Nanobody design against a Rhodopseudomonas hemerythrin-like metal-binding protein

Target sequence, possibly a single domain of the protein: MTIVWKASYEIDNGIVDADHKAIIAGINEIRGLLDQEITSAKLIETIRELRALALAHFGREEQLQELLFFANQETHHLEHVQLIAELDQVIDGLSTIADTLPSAARFRLKGFFHRWILGHILTSDLEMQPYLSGAKSPTEGSEV

Starting nanobody (VHH): EVQLVESGGGLVQAGGSLRLSCVASGITFNIPLMAWYRQPPGNERDWVATIGRHWSVLADSVKGRFTVSRDNAKNTLYLQMNSLEPEDTATYYCWDIVRDIWGQGTLVTVSS

Backbone model:
């Protein structure tokens, strides 16, 4: 299932939200590749692009959090470290596969990438909304 | 040092087309993550598109009208803009996401 951007995910209507949209698109690309036969090398290349995008985004997000005196800065930093470590573990595992991925591995990875970002975007990053202008924040429970 | 230079902007009538270029210098031709942003007169910069090596995403407001592409041999990013509308009037910037480097921008004016 393709992850679709929703207004309830909005944080700043600026660079953070643009990063999140790009990360979601990168995840959707990876999940689309996993719907077909794919070599481990091609998949690793695409996951490394996601990793670089996520790392750059986490750096920008952490700088914003420092400027905002965001109370959960340390917790968010640890979550960012763990998210990158999870991508590295996937890359390391894929590096042991010389050819195409088995269907069971493709299925598990699709679930992994779906869960990898949703918890952080929908839970942890939404904690930043009260620190930003209320005009930019979606209301809790808003349907979009 | 990395420099980004946009070109291809200009005056065009509504319904017309333009192709913008962003040439990167001072880096290898393997630019993995780039974006297009635009700044309408008197407004904040709006996201237009992001492009990786094998994927891209466009903002909903331009989806179906704009496309992005890249030529790694020339270290060049392209934005093909079709079916232009007056609301597309803006200065268009390319952005190296990883290095946080912006170009100087190129002005696109769409007359009605």
């Amino acid at each position: 299932m393709t992850i679709v951007w929703k207004a309830s995910y909005e944080i700043d209507n600026g660079i953070v939200d643009a990063d999140h949209k790009a990360i979601i698109a990168g995840i959707n690309e990876i999940r689309g590749l996993l719907d077909q036969e794919i070599t481990s090398a091609k998949l690793i290349e695409t996951i490394r692009e996601l990793r670089a995008l996520a790392l750059a985004h986490f750096g920008r997000e952490e700088q914003l959090q420092e400027l905002l005196f965001f109370a959960n800065q340390e917790t968010h930093h640890l979550e960012h470290v763990q998210l990158i470590a999870e991508l590295d573990q996937v890359i390391d595992g894929l590096s042991t596969i010389a050819d195409t991925l088995p269907s069971a591995a493709r299925f598990r990875l699709k679930g992994f990438f779906h869960r990898w970002i949703l918890g952080h975007i929908l839970t942890s990053d939404l904690e930043m909304q009260p620190y930003l202008s209320g005009a930019k924040s979606p209301t809790e429970g808003s349907e979009v | 040092e990395v420099q980004l230079v946009e070109s291809g902007g200009g005056l065009v009538q509504a319904g017309g087309s333009l192709r913008l270029s962003c040439v990167a210098s001072g880096i290898t031709f393997n630019i993995p993550l780039m974006a297009w942003y635009r700044q309408p007169p008197g407004n904040e910069r709006d996201w237009v598109a992001t492009i990786g090596r094998h994927w891209s995403v466009l903002a909903d407001s331009v989806k179906g009208r704009f496309t992005v592409s890249r030529d790694n041999a020339k270290n060049t990013l392209y934005l093909q803009m079709n079916s232009l509308e007056p609301e597309d009037t803006a200065t268009y910037y390319c952005w190296d996401i990883v290095r946080d480097i912006w170009g100087q921008g190129t002005l696109v004016t769409v007359s009605s």

The site is a helical surface of the hemerythrin-like protein, where small or nonpolar residues such as Ala22, Ala25, Ala52 and Leu53 lie among charged ones, including Glu45, Glu49 and Arg60. The binder's CDR2 faces Ala22, Ala25 and the glutamates, its CDR1 covers Ala52 and Leu53, and its CDR3 reaches Ile15, Leu53 and Arg60. Binder Trp47, in the framework, rests on target Ala18 and Lys21. Numbering is sequential along each chain and follows no antibody scheme.

Every structure and outcome here reflects how a prediction model sees the interface, and none is a laboratory measurement. Each candidate makes one or more replacements in the template, the best binder so far, and is compared with it.

1. The first candidate combines p.His54Ser in CDR2 with p.Ile97Val in CDR3. Binder His54 lies against target Glu45 and hydrogen-bonds to it, while Ile97 touches target Leu53 and has a backbone hydrogen bond to Arg60. The predicted effect is strongly negative. No reliable binding pose emerges, so there are no new contacts to read, and the loss cannot be assigned to either replacement alone.

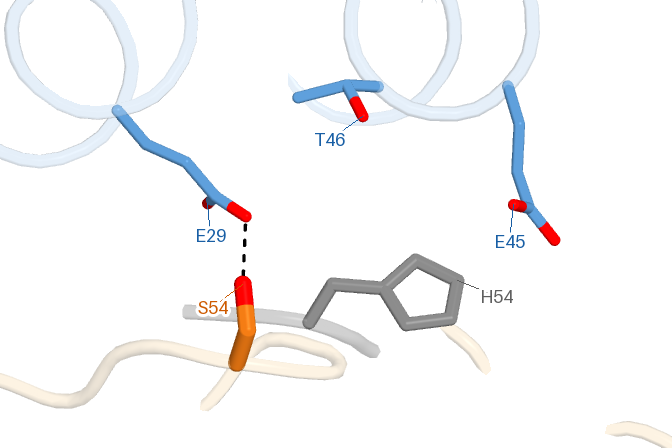
The p.His54Ser replacement near target Glu29, Glu45 and Thr46, with the old side chain in gray, the new one in orange and target residues in blue. These views use one predicted model apiece and draw its polar contacts as dashes; only those that persist from model to model count as bonds in the text.

2. In CDR1, p.Pro32Tyr replaces a proline that only grazes target Glu49. The candidate comes out far behind in the prediction. The binder can no longer be placed with confidence. Proline may help shape the loop despite its marginal contact, or there may be too little room for tyrosine.

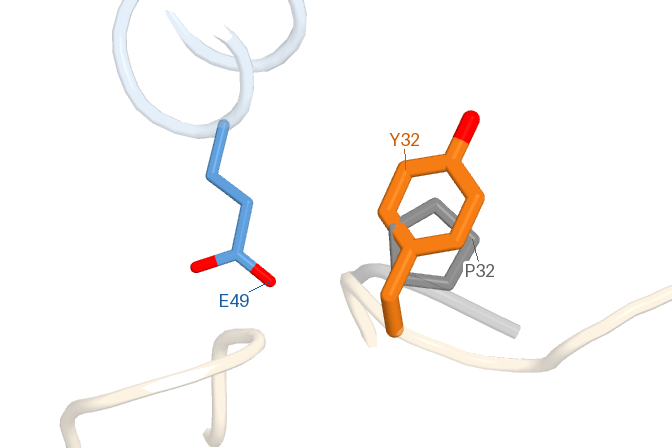
The p.Pro32Tyr variant laid onto the template's pose, beside target Glu49.

3. The replacement p.Ile97Trp puts an indole where isoleucine meets target Leu53 and makes its backbone bond to Arg60. The modelled interface deteriorates sharply, leaving no dependable pose. A likely explanation is that the space beside Leu53 accommodates an aliphatic side chain but not a broad, rigid ring system.

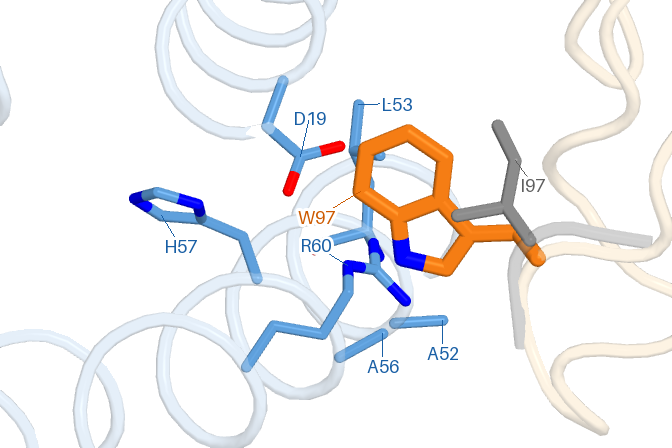
The p.Ile97Trp variant on the template's pose, with target Asp19, Ala52, Leu53, Ala56, His57 and Arg60.

4. In CDR2, p.Arg53Tyr exchanges an arginine that lies along target Glu45, forms a salt bridge with it and has a backbone hydrogen bond to Glu49. This candidate comes out far ahead in the prediction and becomes the template. Tyr53 keeps the backbone bond and gives up the Glu45 contacts. Its neighbor, binder His54, gains packing against target Thr46 and Glu49 and a backbone hydrogen bond to Glu49. The loop appears to settle more closely on the helix, which may be worth more than a salt bridge made by a long, flexible side chain.

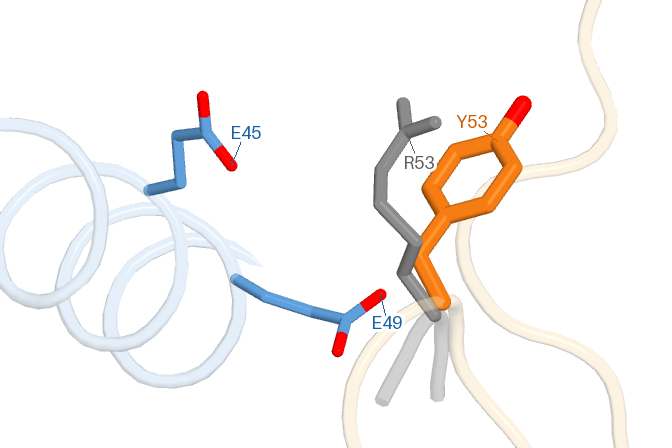
The p.Arg53Tyr replacement with target Glu45 and Glu49.

5. Next, p.Gly52Tyr adds an aromatic side chain where CDR2 has a glycine in faint contact with target Glu49. The effect is predicted to be large and negative, and the binder's placement becomes uncertain. The loop probably runs too close to the helix here to admit a ring.

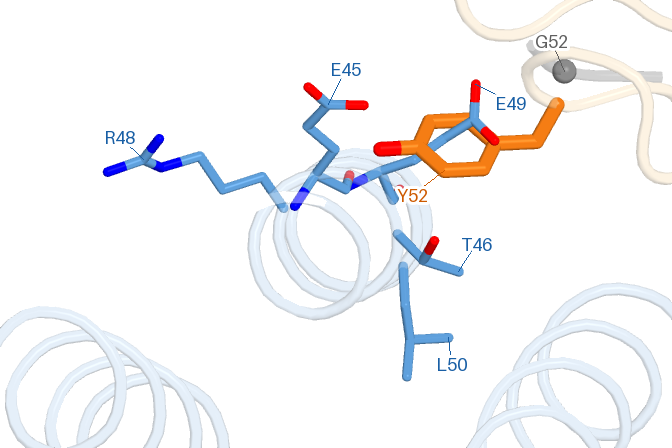
The p.Gly52Tyr variant overlaid on the template's pose, with target Glu45, Thr46, Arg48, Glu49 and Leu50.

6. This candidate pairs p.Gly52Ser with p.Val98Leu. Binder Gly52 just brushes target Glu49, and Val98 in CDR3 scarcely reaches target Ala52. The modelled interface improves, and both replacements are carried forward. Ser52 hydrogen-bonds to Glu49, while the longer Leu98 packs against Ala52. Elsewhere in the binder, Tyr53 gains packing and His54 a hydrogen bond with Glu49, whereas Leu33 loses its contact with that glutamate. Binder Trp55 loses its Glu49 bond and trades packing on target Ala22 for a hydrogen bond to that residue's backbone. A small hydroxyl suits a carboxylate and leucine suits a methyl group, so either replacement, or both, could explain the gain.

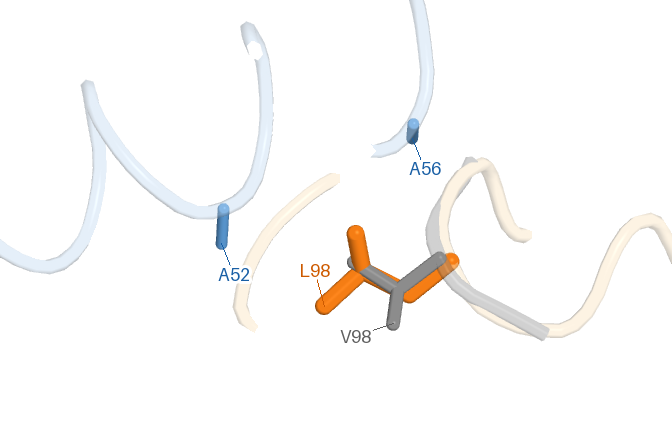
The p.Val98Leu replacement with target Ala52 and Ala56.

7. Here p.Ile97Val is made alone, in a template where the isoleucine's contact is with target Leu53. The predicted effect is negative. Val97 has a backbone hydrogen bond to target Arg60 but no longer packs against Leu53. Being a carbon shorter, valine probably fills this nonpolar space less well.

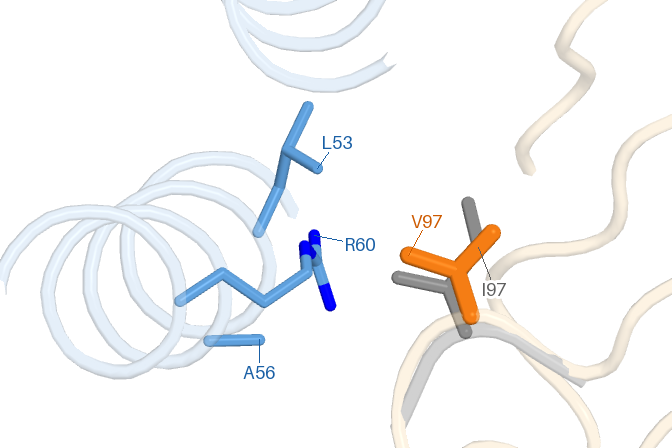
The p.Ile97Val replacement with target Leu53, Ala56 and Arg60.

8. With p.Tyr53Trp, a larger aromatic replaces the tyrosine that rests on target Glu49 and bonds to it through the backbone. The candidate comes out behind in the prediction. Trp53 makes the same contacts, so these do not explain the difference. Extra bulk without a new interaction is one possible cost.

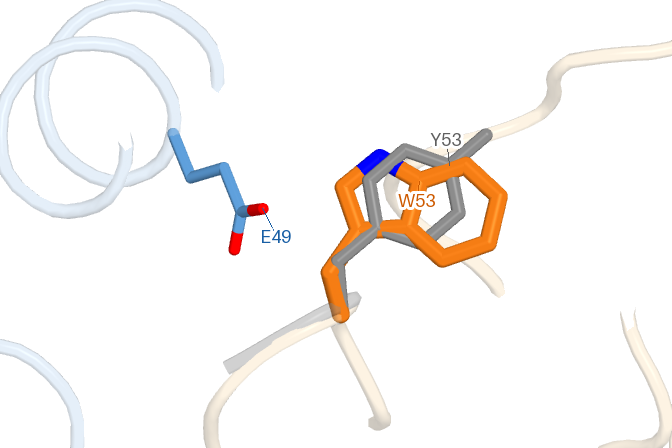
The p.Tyr53Trp replacement beside target Glu49.

9. The replacements p.Ser52Asn and p.His54Lys come together in CDR2. Both old residues hydrogen-bond to target Glu49, and the histidine also lies across Glu45, Thr46 and Glu49. The modelled interface deteriorates severely, and no trustworthy pose remains. Lysine might seem suited to an acidic surface, but it lacks histidine's compact ring, and asparagine may crowd position 52. Their effects cannot be separated.

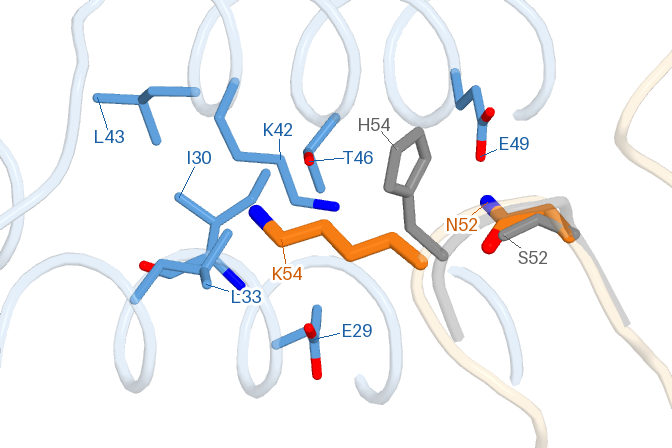
The p.Ser52Asn and p.His54Lys variant on the template's pose, with target Glu29, Ile30, Leu33, Lys42, Leu43, Thr46 and Glu49.

10. This candidate joins p.Ser52Lys to p.Val57Asn. The serine bonds to target Glu49, and the valine covers target Ala22 and Ala25. The pair comes out far behind in the prediction, with no convincing arrangement of the complex. Lysine may be too long for its position, and asparagine brings a polar amide to methyl groups that cannot hydrogen-bond with it. Either could be responsible.

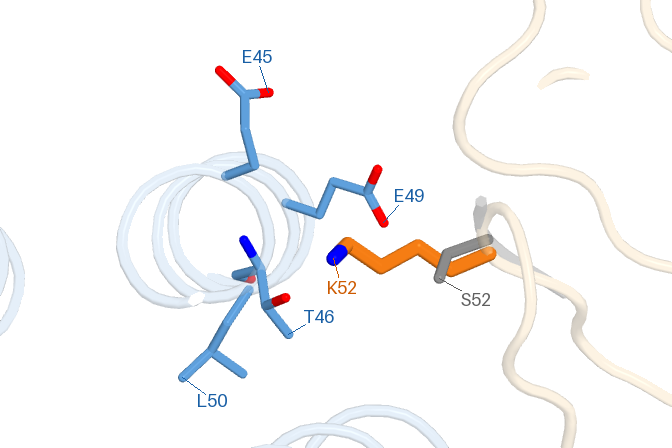
The p.Ser52Lys replacement laid onto the template's pose, with target Glu45, Thr46, Glu49 and Leu50.

11. The replacement p.Ser52Tyr swaps the small hydroxyl side chain bonded to target Glu49 for a phenol. Its predicted effect is heavily negative, and the pose is unresolved. Tyrosine fares poorly here whether it replaces glycine or serine, which suggests a size limit that keeping a hydroxyl cannot overcome.

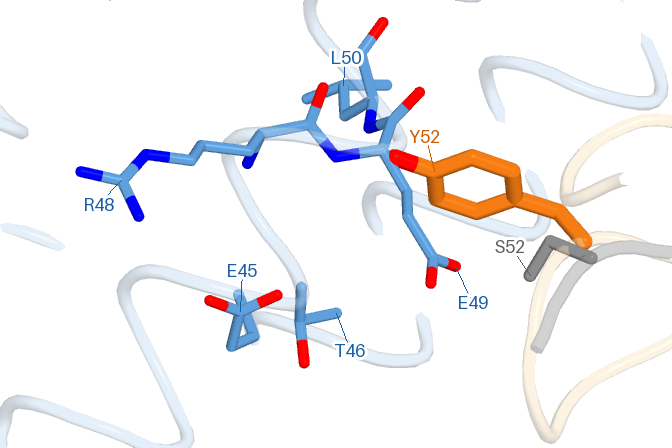
The p.Ser52Tyr variant on the template's pose, with target Glu45, Thr46, Arg48, Glu49 and Leu50.

12. In p.Trp55Tyr, one aromatic replaces another. Binder Trp55 spreads over target Ala25, Gly26, Glu29, Thr46, Glu49 and Leu50, and hydrogen-bonds to the backbone of Ala22. The modelled interface deteriorates greatly, with no reliable placement of the binder. Small residues such as alanine and glycine can leave a hollow between helices, and tyrosine probably cannot both fill this one and reproduce the indole's hydrogen bond.

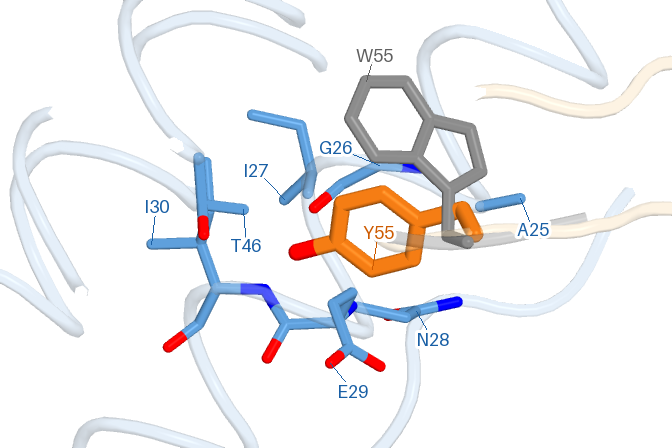
The p.Trp55Tyr variant overlaid on the template's pose, with target Ala25 through Ile30 and Thr46.

13. The replacement p.Val57Leu lengthens the side chain sitting on target Ala22 and Ala25 while keeping it nonpolar. In the prediction it comes out far behind. Without a credible pose, contacts cannot explain so large a response to an added carbon. The fit against the alanines may be tight, or valine's beta branching may support the local backbone.

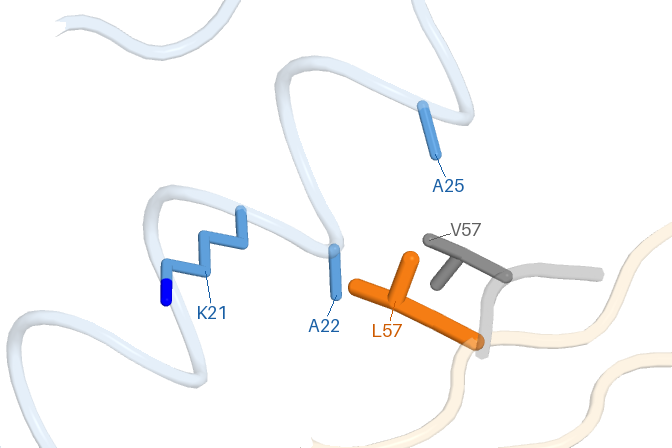
The p.Val57Leu replacement with target Lys21, Ala22 and Ala25.

14. With p.Ser52Arg, a positively charged residue replaces the serine that hydrogen-bonds to target Glu49. The predicted effect is strongly negative, and the complex has no well-supported pose. Arginine could pair with glutamate in principle, but space seems to matter more than charge here. Every candidate with a residue larger than serine at this position falls far behind.

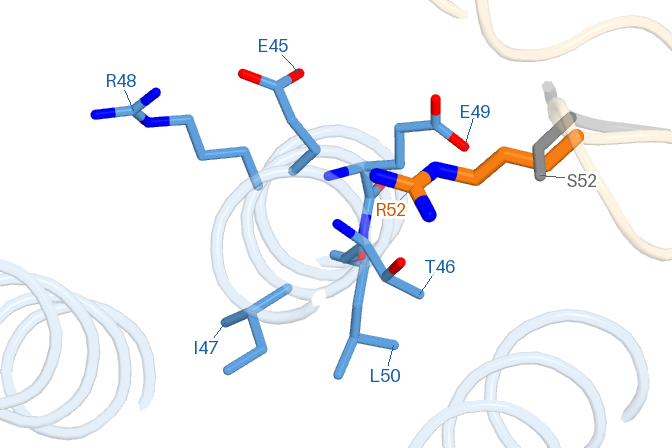
The p.Ser52Arg variant laid onto the template's pose, with target Glu45 through Leu50.

15. In CDR3, p.Ile97Leu moves the branch point of the side chain that touches target Leu53. The candidate comes out about level in the prediction, and the template keeps isoleucine. Like valine, Leu97 loses the Leu53 packing and shows a backbone bond to target Arg60, so contacts alone do not explain their different outcomes. Volume may be what counts, since leucine matches isoleucine while valine is smaller and tryptophan much larger.

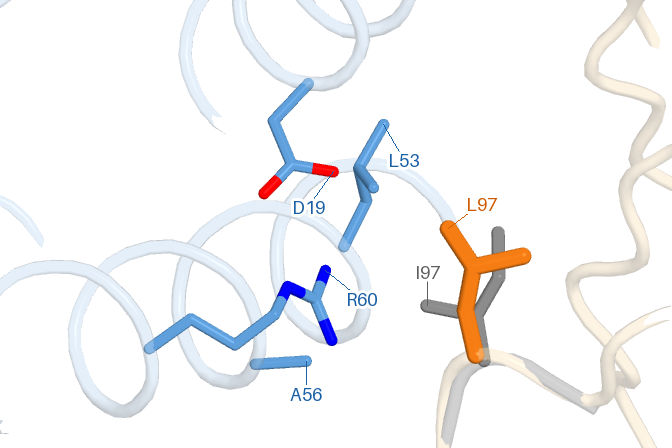
The p.Ile97Leu replacement with target Asp19, Leu53, Ala56 and Arg60.

16. The replacement p.Tyr53Asn puts a short amide in place of the tyrosine that leans on target Glu49 and has a backbone bond to it. The modelled interface improves, and this candidate becomes the template. Asn53 retains those interactions and adds a side-chain hydrogen bond to Glu49, while binder His54 loses its own. A compact donor seems to suit the carboxylate better than a ring does. This also suggests that the earlier gain from tyrosine does not depend on aromaticity.

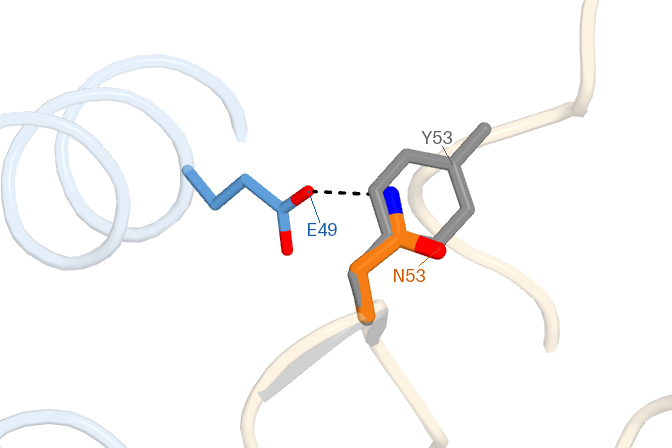
The p.Tyr53Asn replacement beside target Glu49.

The best design is candidate 16, which differs from the start by p.Gly52Ser, p.Arg53Asn and p.Val98Leu. It comes out far ahead of the starting nanobody in the prediction, and its interface is modelled with confidence.

Final sequence: EVQLVESGGGLVQAGGSLRLSCVASGITFNIPLMAWYRQPPGNERDWVATISNHWSVLADSVKGRFTVSRDNAKNTLYLQMNSLEPEDTATYYCWDILRDIWGQGTLVTVSS

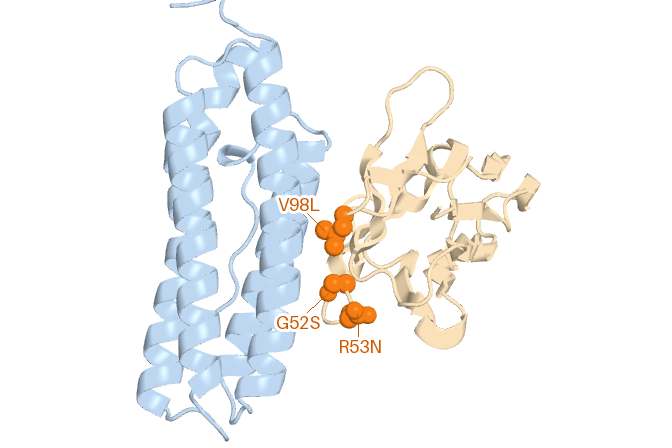
The whole final complex, with the target in pale blue, the binder in pale orange and side chains that differ from the start as orange spheres.

The predictions favor a binder whose CDR2 fits closely around target Glu49 and offers it compact hydrogen-bond donors. In the best design these are Ser52, whose benefit is seen only together with Leu98, and Asn53. Beside them, binder His54 covers target Glu45, Thr46 and Glu49. Position 55 favors tryptophan, which spans the helices and bonds to the backbone of target Ala22, and position 57 favors valine against target Ala22 and Ala25.

On the nonpolar patch, the predictions favor medium aliphatic side chains: isoleucine or leucine at binder position 97 near target Leu53, with Leu98 reaching target Ala52. Binder Leu33, Tyr37, Trp47, Thr50 and Trp95 complete the modelled interface, although their alternatives are untested. The changes to avoid are anything larger than serine at 52, arginine or tryptophan at 53, tyrosine at 32 or 55, leucine at 57, and valine or tryptophan at 97. Although CDR2 faces glutamates, the predictions favor close fit and short polar groups there over long, positively charged side chains.